The target is an ACT domain-containing protein from Phascolarctobacterium, possibly a single domain of it. Its binding site combines a lysine-bearing helix, a neighboring strand and the loop between them.

Target sequence: MFLIGGIKMFEKVLVTGQNDETLLPRVLRVLSKQGAQVRSLRMDAEENRLKLEIQLADVAAAQVAKLLAKQVAVESVATMA

The binder is an antibody Fv, starting from this sequence: VH: QVQLVQSGAEVKKPGASVKVSCKASGYTFTANYLNWMRQAPGQGLEWMGWISTASGSTTYADKFQGRVTFTLDTSISTAYMELSRLRSDDTAVYYCARQNFSRSEGIGLVIWGQGTLVTVSS VL: DVVMTQSPLSLPVTLGQPASISCRSSQSLVDENGDNDLHWYLQKPGQSPQLLIYEASKRASGVPDRFSGSGSGTDFTLKISRVEAEDVGVYYCMQDNVDPYTFGQGTKLEIK

Here is the predicted structure of the unmutated complex.
């Protein structure tokens, strides 16, 4: 969680990767280790692609994005509002 | 193609402020982070901090805390770095760089602006 | 702050010969995933830095395979198997394991 001028800010992390059954558990492990407060998580699975949209309330998304990008089967990560 | 284009060189006196712009093109501006670095003449690189272009959240290196401010104008895909109370040892080339989170291009600071020379002299 | 120490600081090399640059960090750069948060950049004369190697050993897009990185924890090495004229510039190691991100002092590679 972070503040700008006392205003609470939320960031979203969009994870794109292979449709690998271990991807979501790996992502959740990273979030847990970082102490991230997940406000919402949406997963859209296609035959060979997985997209996760994760809204964070209490951890800067940059560090989370870096660690997620390194996970097996993750192809890219973006941060968004 | 992805580019970061910075504002031109500036000459300032001690005690003044400088505001360097970094204009992005060729990618969605609000989807990533921009880092700011500087490089004094003949010396190495120094990280100043980053800004989330999505939320405006910032992290400043402790050395610059209280003197540096990162801001955004998302309507023109531009980030700004303002450094106040300038000293002669703030003379440097200042760089913005986009954080990349894609394995295909590399994880790290892949796209850099061309640099902006700021000279602080009396 | 994590101190990054490069050696040598000046590296004159004959064209076609190998070159090796060492980088040592004051603390482990292994992250929560077990990856090394150590990256190598080249700054050619008059240019902005460019990423060569990320996570100690992975080549960035477009980087020739004559560049390789190795090491883990606190000791890292960049190698160029056969130096070419276009390799001239200053090489920096950089860590992003902890804030503030820090760079080595740079190694200036020159053709002798």
């Amino acid at each position: 969680m972070f503040l700008i001028g006392g205003i609470k800010m939320f960031e979203k992390v969009l994870v794109t990767g292979q449709n690998d059954e271990t991807l979501l558990p790996r992502v959740l492990r990273v979030l847990s280790k970082q102490g991230a407060q997940v406000r919402s998580l949406r997963m859209d699975a296609e035959e060979n692609r997985l997209k996760l949209e994760i809204q964070l309330a209490d951890v800067a998304a940059a560090q989370v994005a870096k660690l997620l990008a390194k996970q097996v089967a993750v192809e890219s990560v973006a941060t968004m509002a | 193609q992805v580019q970061l284009v910075q504002s031109g060189a500036e000459v300032k006196k001690p005690g003044a402020s400088v505001k360097v712009s970094c204009k992005a093109s060729g990618y969605t501006f609000t989807a990533n982070y921009l880092n700011w670095m500087r490089q004094a003449p003949g010396q190495g690189l120094e990280w100043m901090g980053w800004i989330s272009t999505a939320s405006g959240s910032t992290t400043y290196a402790d050395k610059f805390q209280g003197r540096v401010t990162f801001t955004l104008d998302t309507s023109i895909s531009t980030a700004y770095m303002e450094l106040s109370r300038l000293r002669s040892d703030d003379t440097a080339v200042y760089y913005c760089a986009r954080q990349n989170f894609s394995r295909s291009e590399g994880i790290g600071l892949v796209i850099w602006g061309q640099g902006t020379l700021v000279t602080v002299s009396s | 702050d994590v101190v990054m120490t490069q050696s040598p600081l000046s590296l004159p090399v004959t064209l076609g010969q190998p070159a090796s640059i060492s980088c040592r960090s004051s603390q482990s750069l292994v992250d929560e995933n077990g990856d090394n948060d150590l990256h190598w950049y080249l700054q050619k004369p008059g240019q902005s830095p460019q990423l060569l190697i990320y996570e100690a050993s992975k080549r960035a897009s477009g980087v020739p395979d004559r560049f390789s990185g190795s090491g883990s924890g606190t000791d890292f090495t960049l190698k160029i198997s056969r130096v070419e004229a276009e390799d001239v510039g200053v090489y920096y190691c950089m860590q992003d394991n902890v804030d503030p991100y820090t760079f080595g002092q740079g190694t200036k590679l020159e053709i002798k």

Numbering runs sequentially along each chain, not by an antibody scheme. All structures and outcomes here are computed predictions rather than laboratory measurements.

At the start, the heavy chain covers target Ala62, Ala65 and Ala69 and pairs with the strand backbone at Glu75 and Val77. Acidic light-chain residues surround target Lys66 and Lys70. Each candidate is made from, and compared with, the template, meaning the best design so far.

## Heavy-chain 101

What happens on changing heavy-chain phenylalanine 101 to leucine?

The substitution is predicted to stabilize the complex greatly, and this candidate becomes the template. Leucine keeps the ring's contacts with target Ala65, Lys66 and Val77, along with the backbone hydrogen bond to Val77, and also reaches Ala69. A smaller aliphatic side chain probably fits better between helix and strand. The gain comes even though light-chain Asp37 loses its salt bridge to target Lys66.

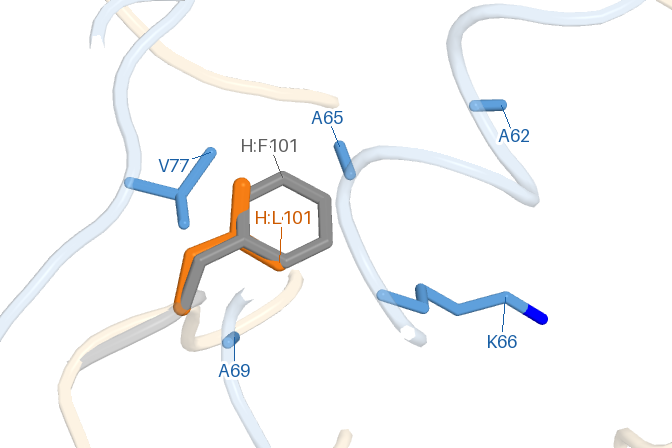
Heavy-chain phenylalanine 101 (gray) to leucine (orange), with target Ala65, Lys66, Ala69 and Val77 in blue. Throughout, dashed lines are the polar contacts of just the one model drawn; the text goes by what most predictions agree on, which may be fewer bonds.

## Heavy-chain 103 and light-chain 32

How does the design respond to heavy-chain arginine 103 to lysine with light-chain glutamate 32 to aspartate?

It comes out ahead in the prediction, and both substitutions carry forward. Lys103 keeps arginine's hydrogen bonds to the target backbone at Gln71, Val74 and Glu75, dropping the one at Lys70. Asp32 still bonds to target Gln34 and adds a backbone hydrogen bond with Lys33. Charges are unchanged, so the shorter side chains may simply fit better, though neither can be credited alone.

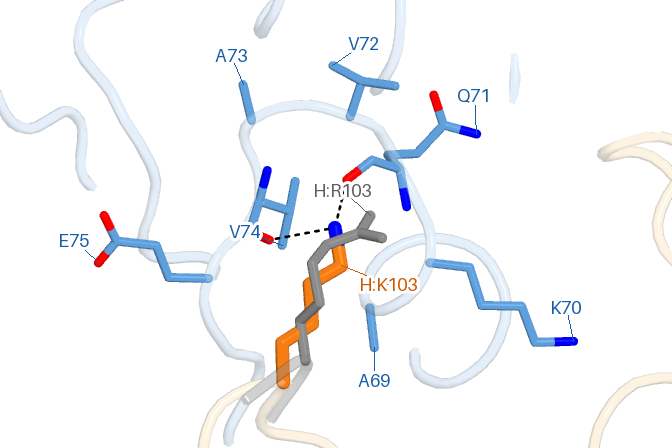
Heavy-chain arginine 103 to lysine, beside target Lys70, Gln71, Val74 and Glu75.

## Heavy-chain 33 and 52

What follows from heavy-chain tyrosine 33 to leucine and serine 52 to arginine?

The pair is predicted to be severely damaging. In the template, both residues hydrogen-bond to target Glu11, and Tyr33 rests against target Ala62 and Thr79. The candidate cannot be placed reliably on the target, so its contacts are unknown. Crowding by arginine is one possible cause.

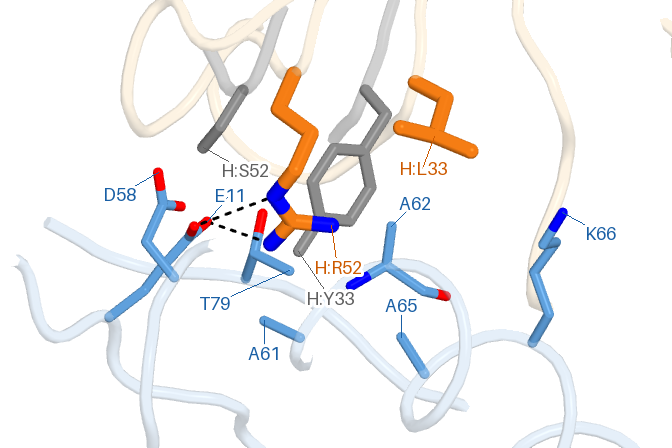
Heavy-chain tyrosine 33 to leucine and serine 52 to arginine, with target Glu11, Ala62 and Thr79.

## Light-chain 32 and 37

How do light-chain aspartate 32 to serine and aspartate 37 to glutamate fare?

The modelled interaction gets weaker, so the template stays. Ser32 preserves the hydrogen bonds with target Lys33 and Gln34 but no longer lies against Lys33, while Glu37 retains the salt bridge to target Lys70. Either removing a charge near a lysine or lengthening a well-placed acid could be responsible.

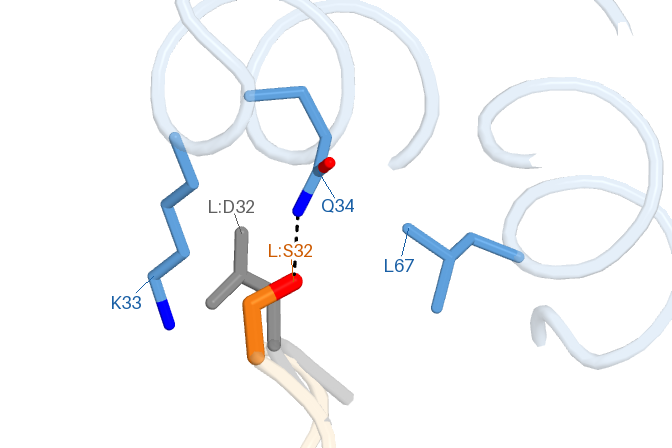
Light-chain aspartate 32 to serine, near target Lys33, Gln34 and Leu67.

## Heavy-chain 31

What is the effect of heavy-chain alanine 31 to glycine?

It is predicted to be tolerated, with no clear change, and is not adopted. Glycine keeps the backbone-to-backbone hydrogen bond with target Thr79, although another bond to that residue disappears. The position appears to work mainly through its main chain.

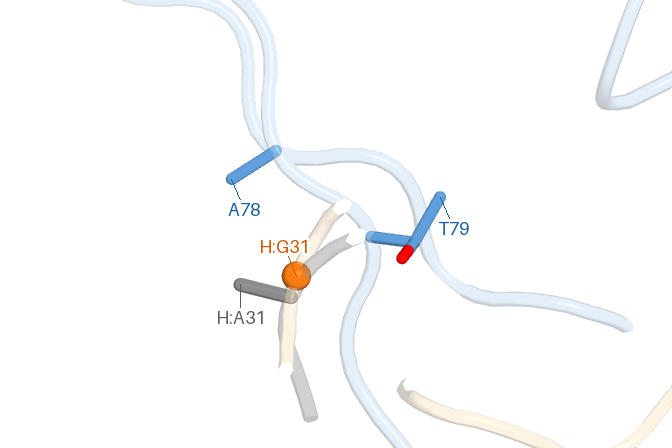
Heavy-chain alanine 31 to glycine, beside target Ala78 and Thr79.

## Heavy-chain 107

Where does heavy-chain isoleucine 107 to tyrosine leave the design?

It comes out behind in the prediction. Isoleucine only grazes target Ala69, whereas tyrosine lies against Lys66 and Lys70. The added contact does not explain the loss, though the ring may be too bulky beside lysines that the light chain also engages.

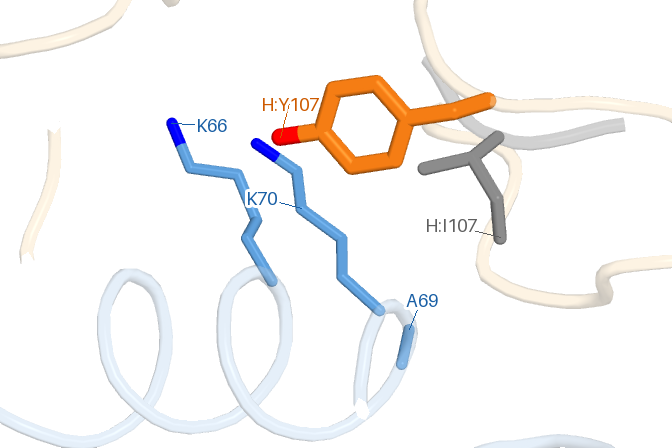
Heavy-chain isoleucine 107 to tyrosine, with target Lys66, Ala69 and Lys70.

## Heavy-chain 30 and 54

What results from heavy-chain threonine 30 to alanine and alanine 54 to arginine?

Together they are predicted to destabilize the complex sharply. Position 30 brushes target Thr79 either way, and Arg54 extends alanine's contacts with target Thr79 and Met80 to Ala81. These contacts leave the drop unexplained. A long, charged residue may be costly there, but its effect is not isolated.

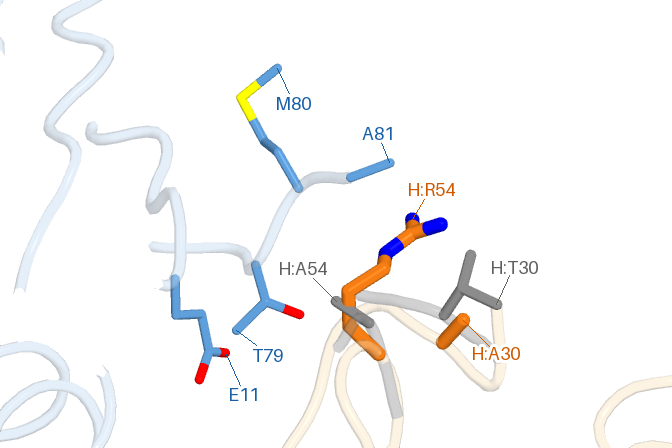
Heavy-chain threonine 30 to alanine and alanine 54 to arginine, near target Thr79, Met80 and Ala81.

## Heavy-chain 33

How does heavy-chain tyrosine 33 to isoleucine compare with the template?

It is predicted to diminish binding. Isoleucine still meets target Ala62 and Thr79 but has no hydroxyl for Glu11. Heavy-chain Ser52 also loses its bond to Glu11, and heavy-chain Ser57 switches from target Asp58 to Glu11. The tyrosine may therefore help organize this polar patch.

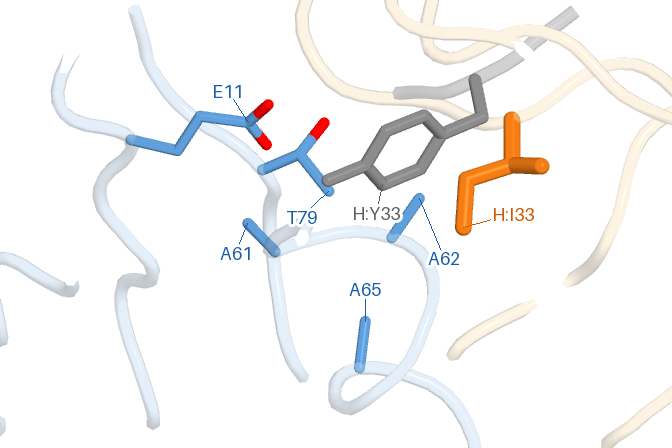
Heavy-chain tyrosine 33 to isoleucine, with target Glu11, Ala62 and Thr79.

## Heavy-chain 99 and 100

What comes of heavy-chain glutamine 99 to tyrosine and asparagine 100 to serine?

The modelled interaction gets stronger, and both join the template. Tyr99 lies along target Lys66, as glutamine does, while position 100 has no lasting target contact in either form. Light-chain Asp96 loses its salt bridge to Lys66, and light-chain Asp32 gains contact with target Leu67. The ring may cover the lysine's hydrocarbon stem better, or serine may help shape the loop.

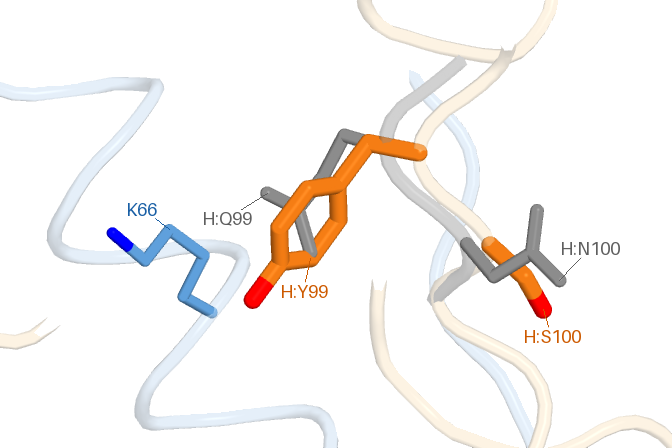
Heavy-chain glutamine 99 to tyrosine and asparagine 100 to serine, with target Lys66.

## Light-chain 31 and 32

What do light-chain aspartate 31 to glutamine and aspartate 32 to tyrosine do?

This candidate comes out far behind in the prediction. Gln31 still touches target Leu67 but cannot form the salt bridge to Lys70. Tyr32 leans on target Lys33, giving up aspartate's hydrogen bonds and Leu67 contact. Neighboring light-chain Asn33 also lets go of target Leu67 and Gln71, suggesting that the acidic pair holds this loop in place.

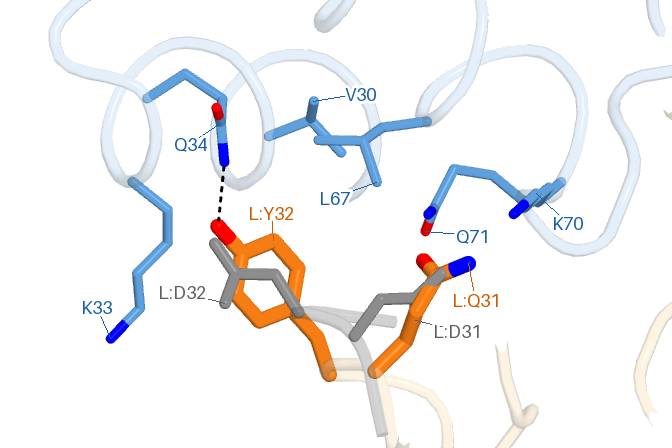
Light-chain aspartate 31 to glutamine and aspartate 32 to tyrosine, with the old binder laid onto the new pose, near target Lys33, Gln34, Leu67 and Lys70.

## Light-chain 35

What happens with light-chain aspartate 35 to leucine?

The modelled interaction stays about level, and the template is kept. Both residues rest against target Lys70, while light-chain Asn33 loses some contact with target Leu67. Asp35 forms no salt bridge, which may be why its charge is dispensable.

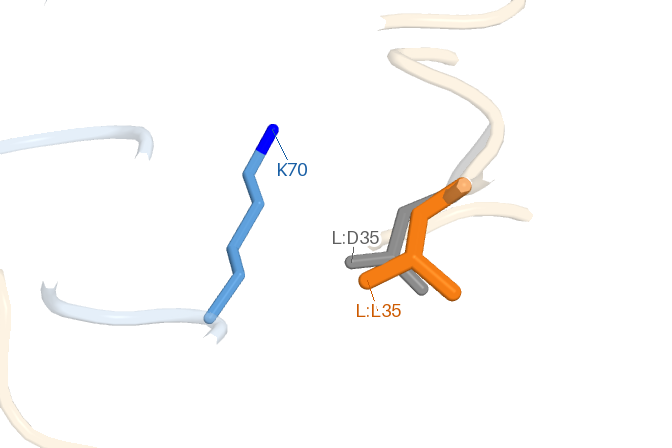
Light-chain aspartate 35 to leucine, beside target Lys70.

## Heavy-chain 101 and light-chain 31

How does heavy-chain leucine 101 to isoleucine fare alongside light-chain aspartate 31 to glutamate?

The combination is predicted to diminish binding drastically, and no dependable complex emerges. In the template, Leu101 sits between the target's helix and strand, and Asp31 pairs with target Lys70. Moving a branch point or lengthening an acid could upset either fit, but the effects cannot be separated.

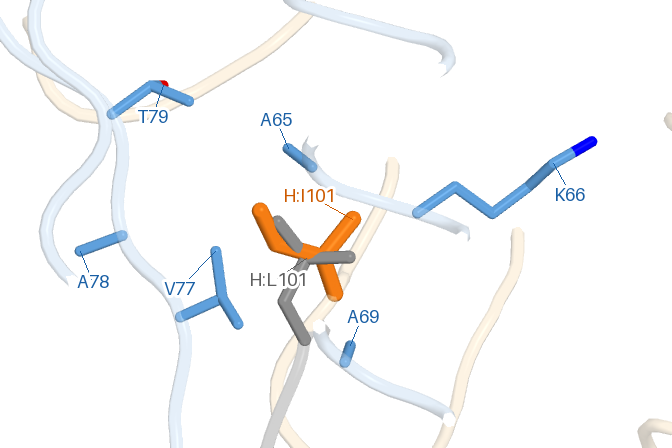
Heavy-chain leucine 101 to isoleucine, with target Ala65, Lys66, Ala69 and Val77.

## Heavy-chain 53

What follows from heavy-chain threonine 53 to proline?

Proline is predicted to be advantageous and enters the template. Neither residue makes sustained contact with the target. Nearby, heavy-chain Thr30 gains a backbone hydrogen bond with target Thr79, while heavy-chain Tyr33 loses its bond to target Glu11. The benefit is probably indirect, perhaps from a stiffer loop.

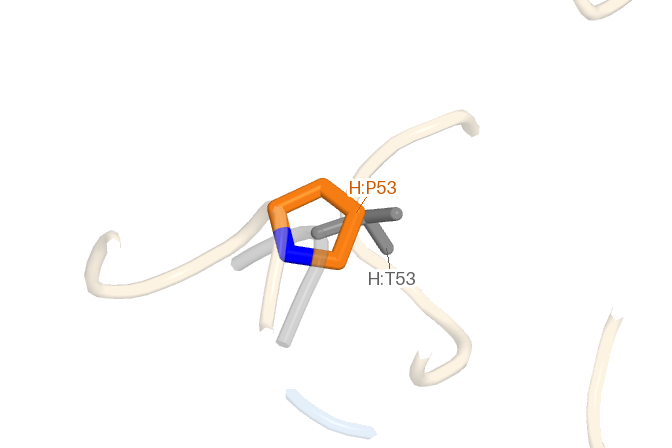
Heavy-chain threonine 53 to proline, with no target residue close enough to draw.

## Heavy-chain 31 and 101

What is the result of heavy-chain alanine 31 to serine and leucine 101 to tyrosine?

The pair is predicted to destabilize the complex. Ser31 keeps alanine's backbone bonds with target Thr79. Tyr101 retains most of leucine's contacts but, like phenylalanine, misses target Ala69. That makes the ring the likelier cause, although serine is not ruled out. Heavy-chain Tyr33 regains its bond to target Glu11 without offsetting the loss.

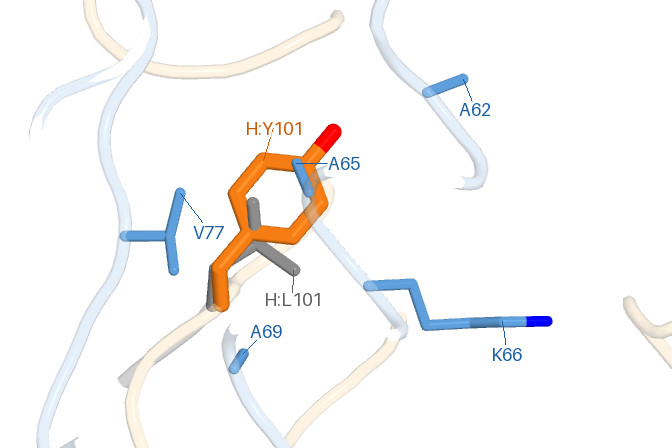
Heavy-chain leucine 101 to tyrosine, with target Ala65, Lys66, Ala69 and Val77.

## Heavy-chain 99 and 107

Where do heavy-chain tyrosine 99 to arginine and isoleucine 107 to leucine lead?

The candidate comes out about even in the prediction and is not retained. Leu107 touches target Ala69 and Lys70, as isoleucine now does. Arg99 keeps contact with target Lys66 but brings a like charge close, while light-chain Asp96 regains its salt bridge to that lysine. These effects may cancel.

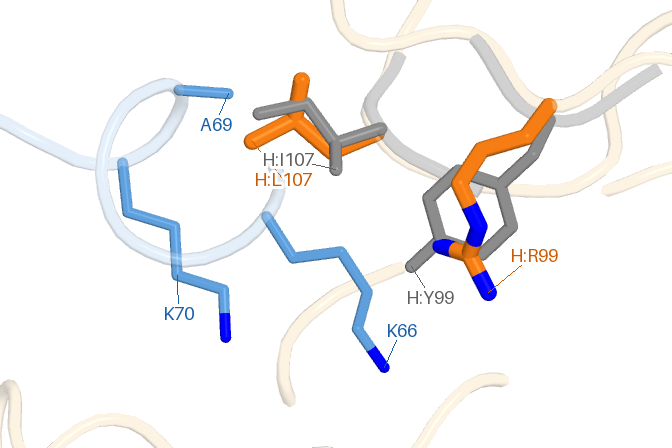
Heavy-chain tyrosine 99 to arginine and isoleucine 107 to leucine, near target Lys66, Ala69 and Lys70.

## Light-chain 98 and 101

How does the design respond to light-chain valine 98 to proline and tyrosine 101 to tryptophan?

The pair is predicted to be tolerated without clear gain, leaving the template unchanged. Position 98 has no persistent target contact before or after. Trp101 trades tyrosine's hydrogen bond to target Lys66 for packing against it, possibly an even exchange.

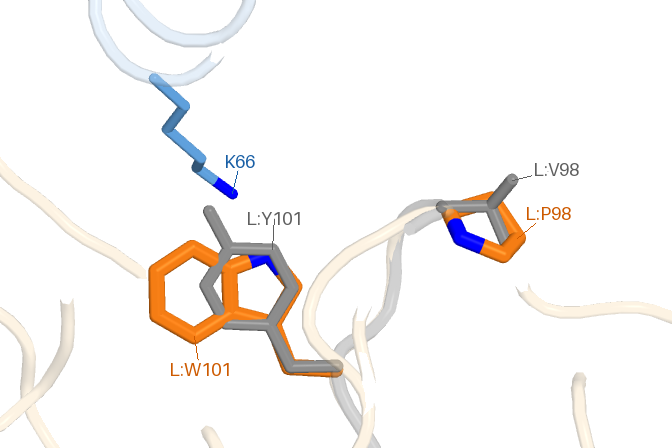
Light-chain valine 98 to proline and tyrosine 101 to tryptophan, with target Lys66.

## Heavy-chain 107 again

What does heavy-chain isoleucine 107 to serine do?

It is predicted to be damaging. Isoleucine lies against target Ala69 and Lys70, whereas serine only just reaches Lys70. With tyrosine also behind and leucine tolerated in a pair, the position seems to suit a medium-sized hydrophobic residue.

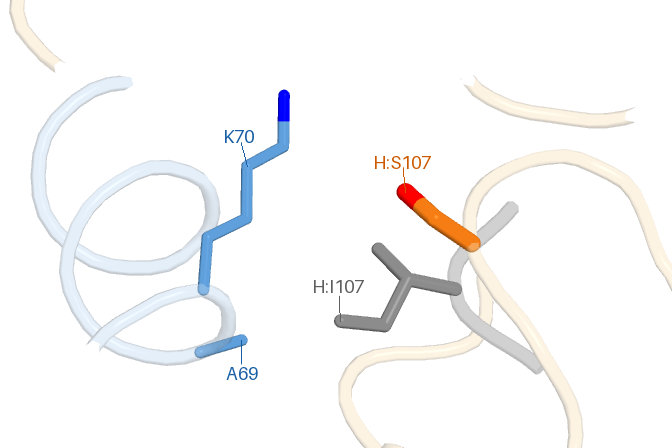
Heavy-chain isoleucine 107 to serine, beside target Ala69 and Lys70.

## What the target favors

The best design is the template formed when heavy-chain Pro53 is added, and it comes out far ahead of the start in the prediction, with a confidently modelled interface. It also carries heavy-chain Tyr99, Ser100, Leu101 and Lys103, and light-chain Asp32.

Its sequence is: VH: QVQLVQSGAEVKKPGASVKVSCKASGYTFTANYLNWMRQAPGQGLEWMGWISPASGSTTYADKFQGRVTFTLDTSISTAYMELSRLRSDDTAVYYCARYSLSKSEGIGLVIWGQGTLVTVSS VL: DVVMTQSPLSLPVTLGQPASISCRSSQSLVDDNGDNDLHWYLQKPGQSPQLLIYEASKRASGVPDRFSGSGSGTDFTLKISRVEAEDVGVYYCMQDNVDPYTFGQGTKLEIK

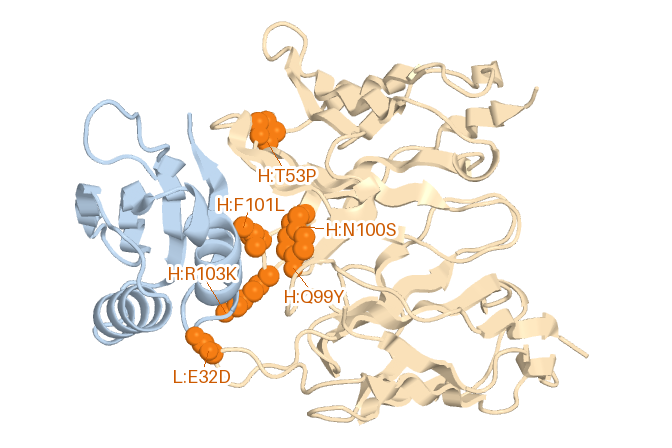
The whole final complex, with the target pale blue, the binder pale orange and side chains that differ from the start as orange spheres.

On the heavy chain, the predictions favor leucine at 101, between the target's helix and strand, and a medium aliphatic residue at 107. Backbone hydrogen bonds from heavy-chain 31, 101 and 103 hold the target strand at Thr79, Val77 and Glu75. Heavy-chain Tyr33 and Pro53 are preferred, with serines at 52 and 55 facing target Glu11. Heavy-chain Tyr99, Ser100 and Lys103 have support only from paired substitutions.

On the light chain, the predictions favor keeping Asp31, Asp37 and Glu55 around target Lys70, with Asp32 and Asn33 supplying nearby hydrogen bonds. Light-chain 35, 98 and 101 appear more permissive.

The predictions disfavor aromatic rings at heavy-chain 101 and 107, serine at 107 and aliphatic replacements for Tyr33. Pairs that put arginine at heavy-chain 52 or 54, or alter light-chain Asp31, fall far behind, although their individual shares remain unresolved.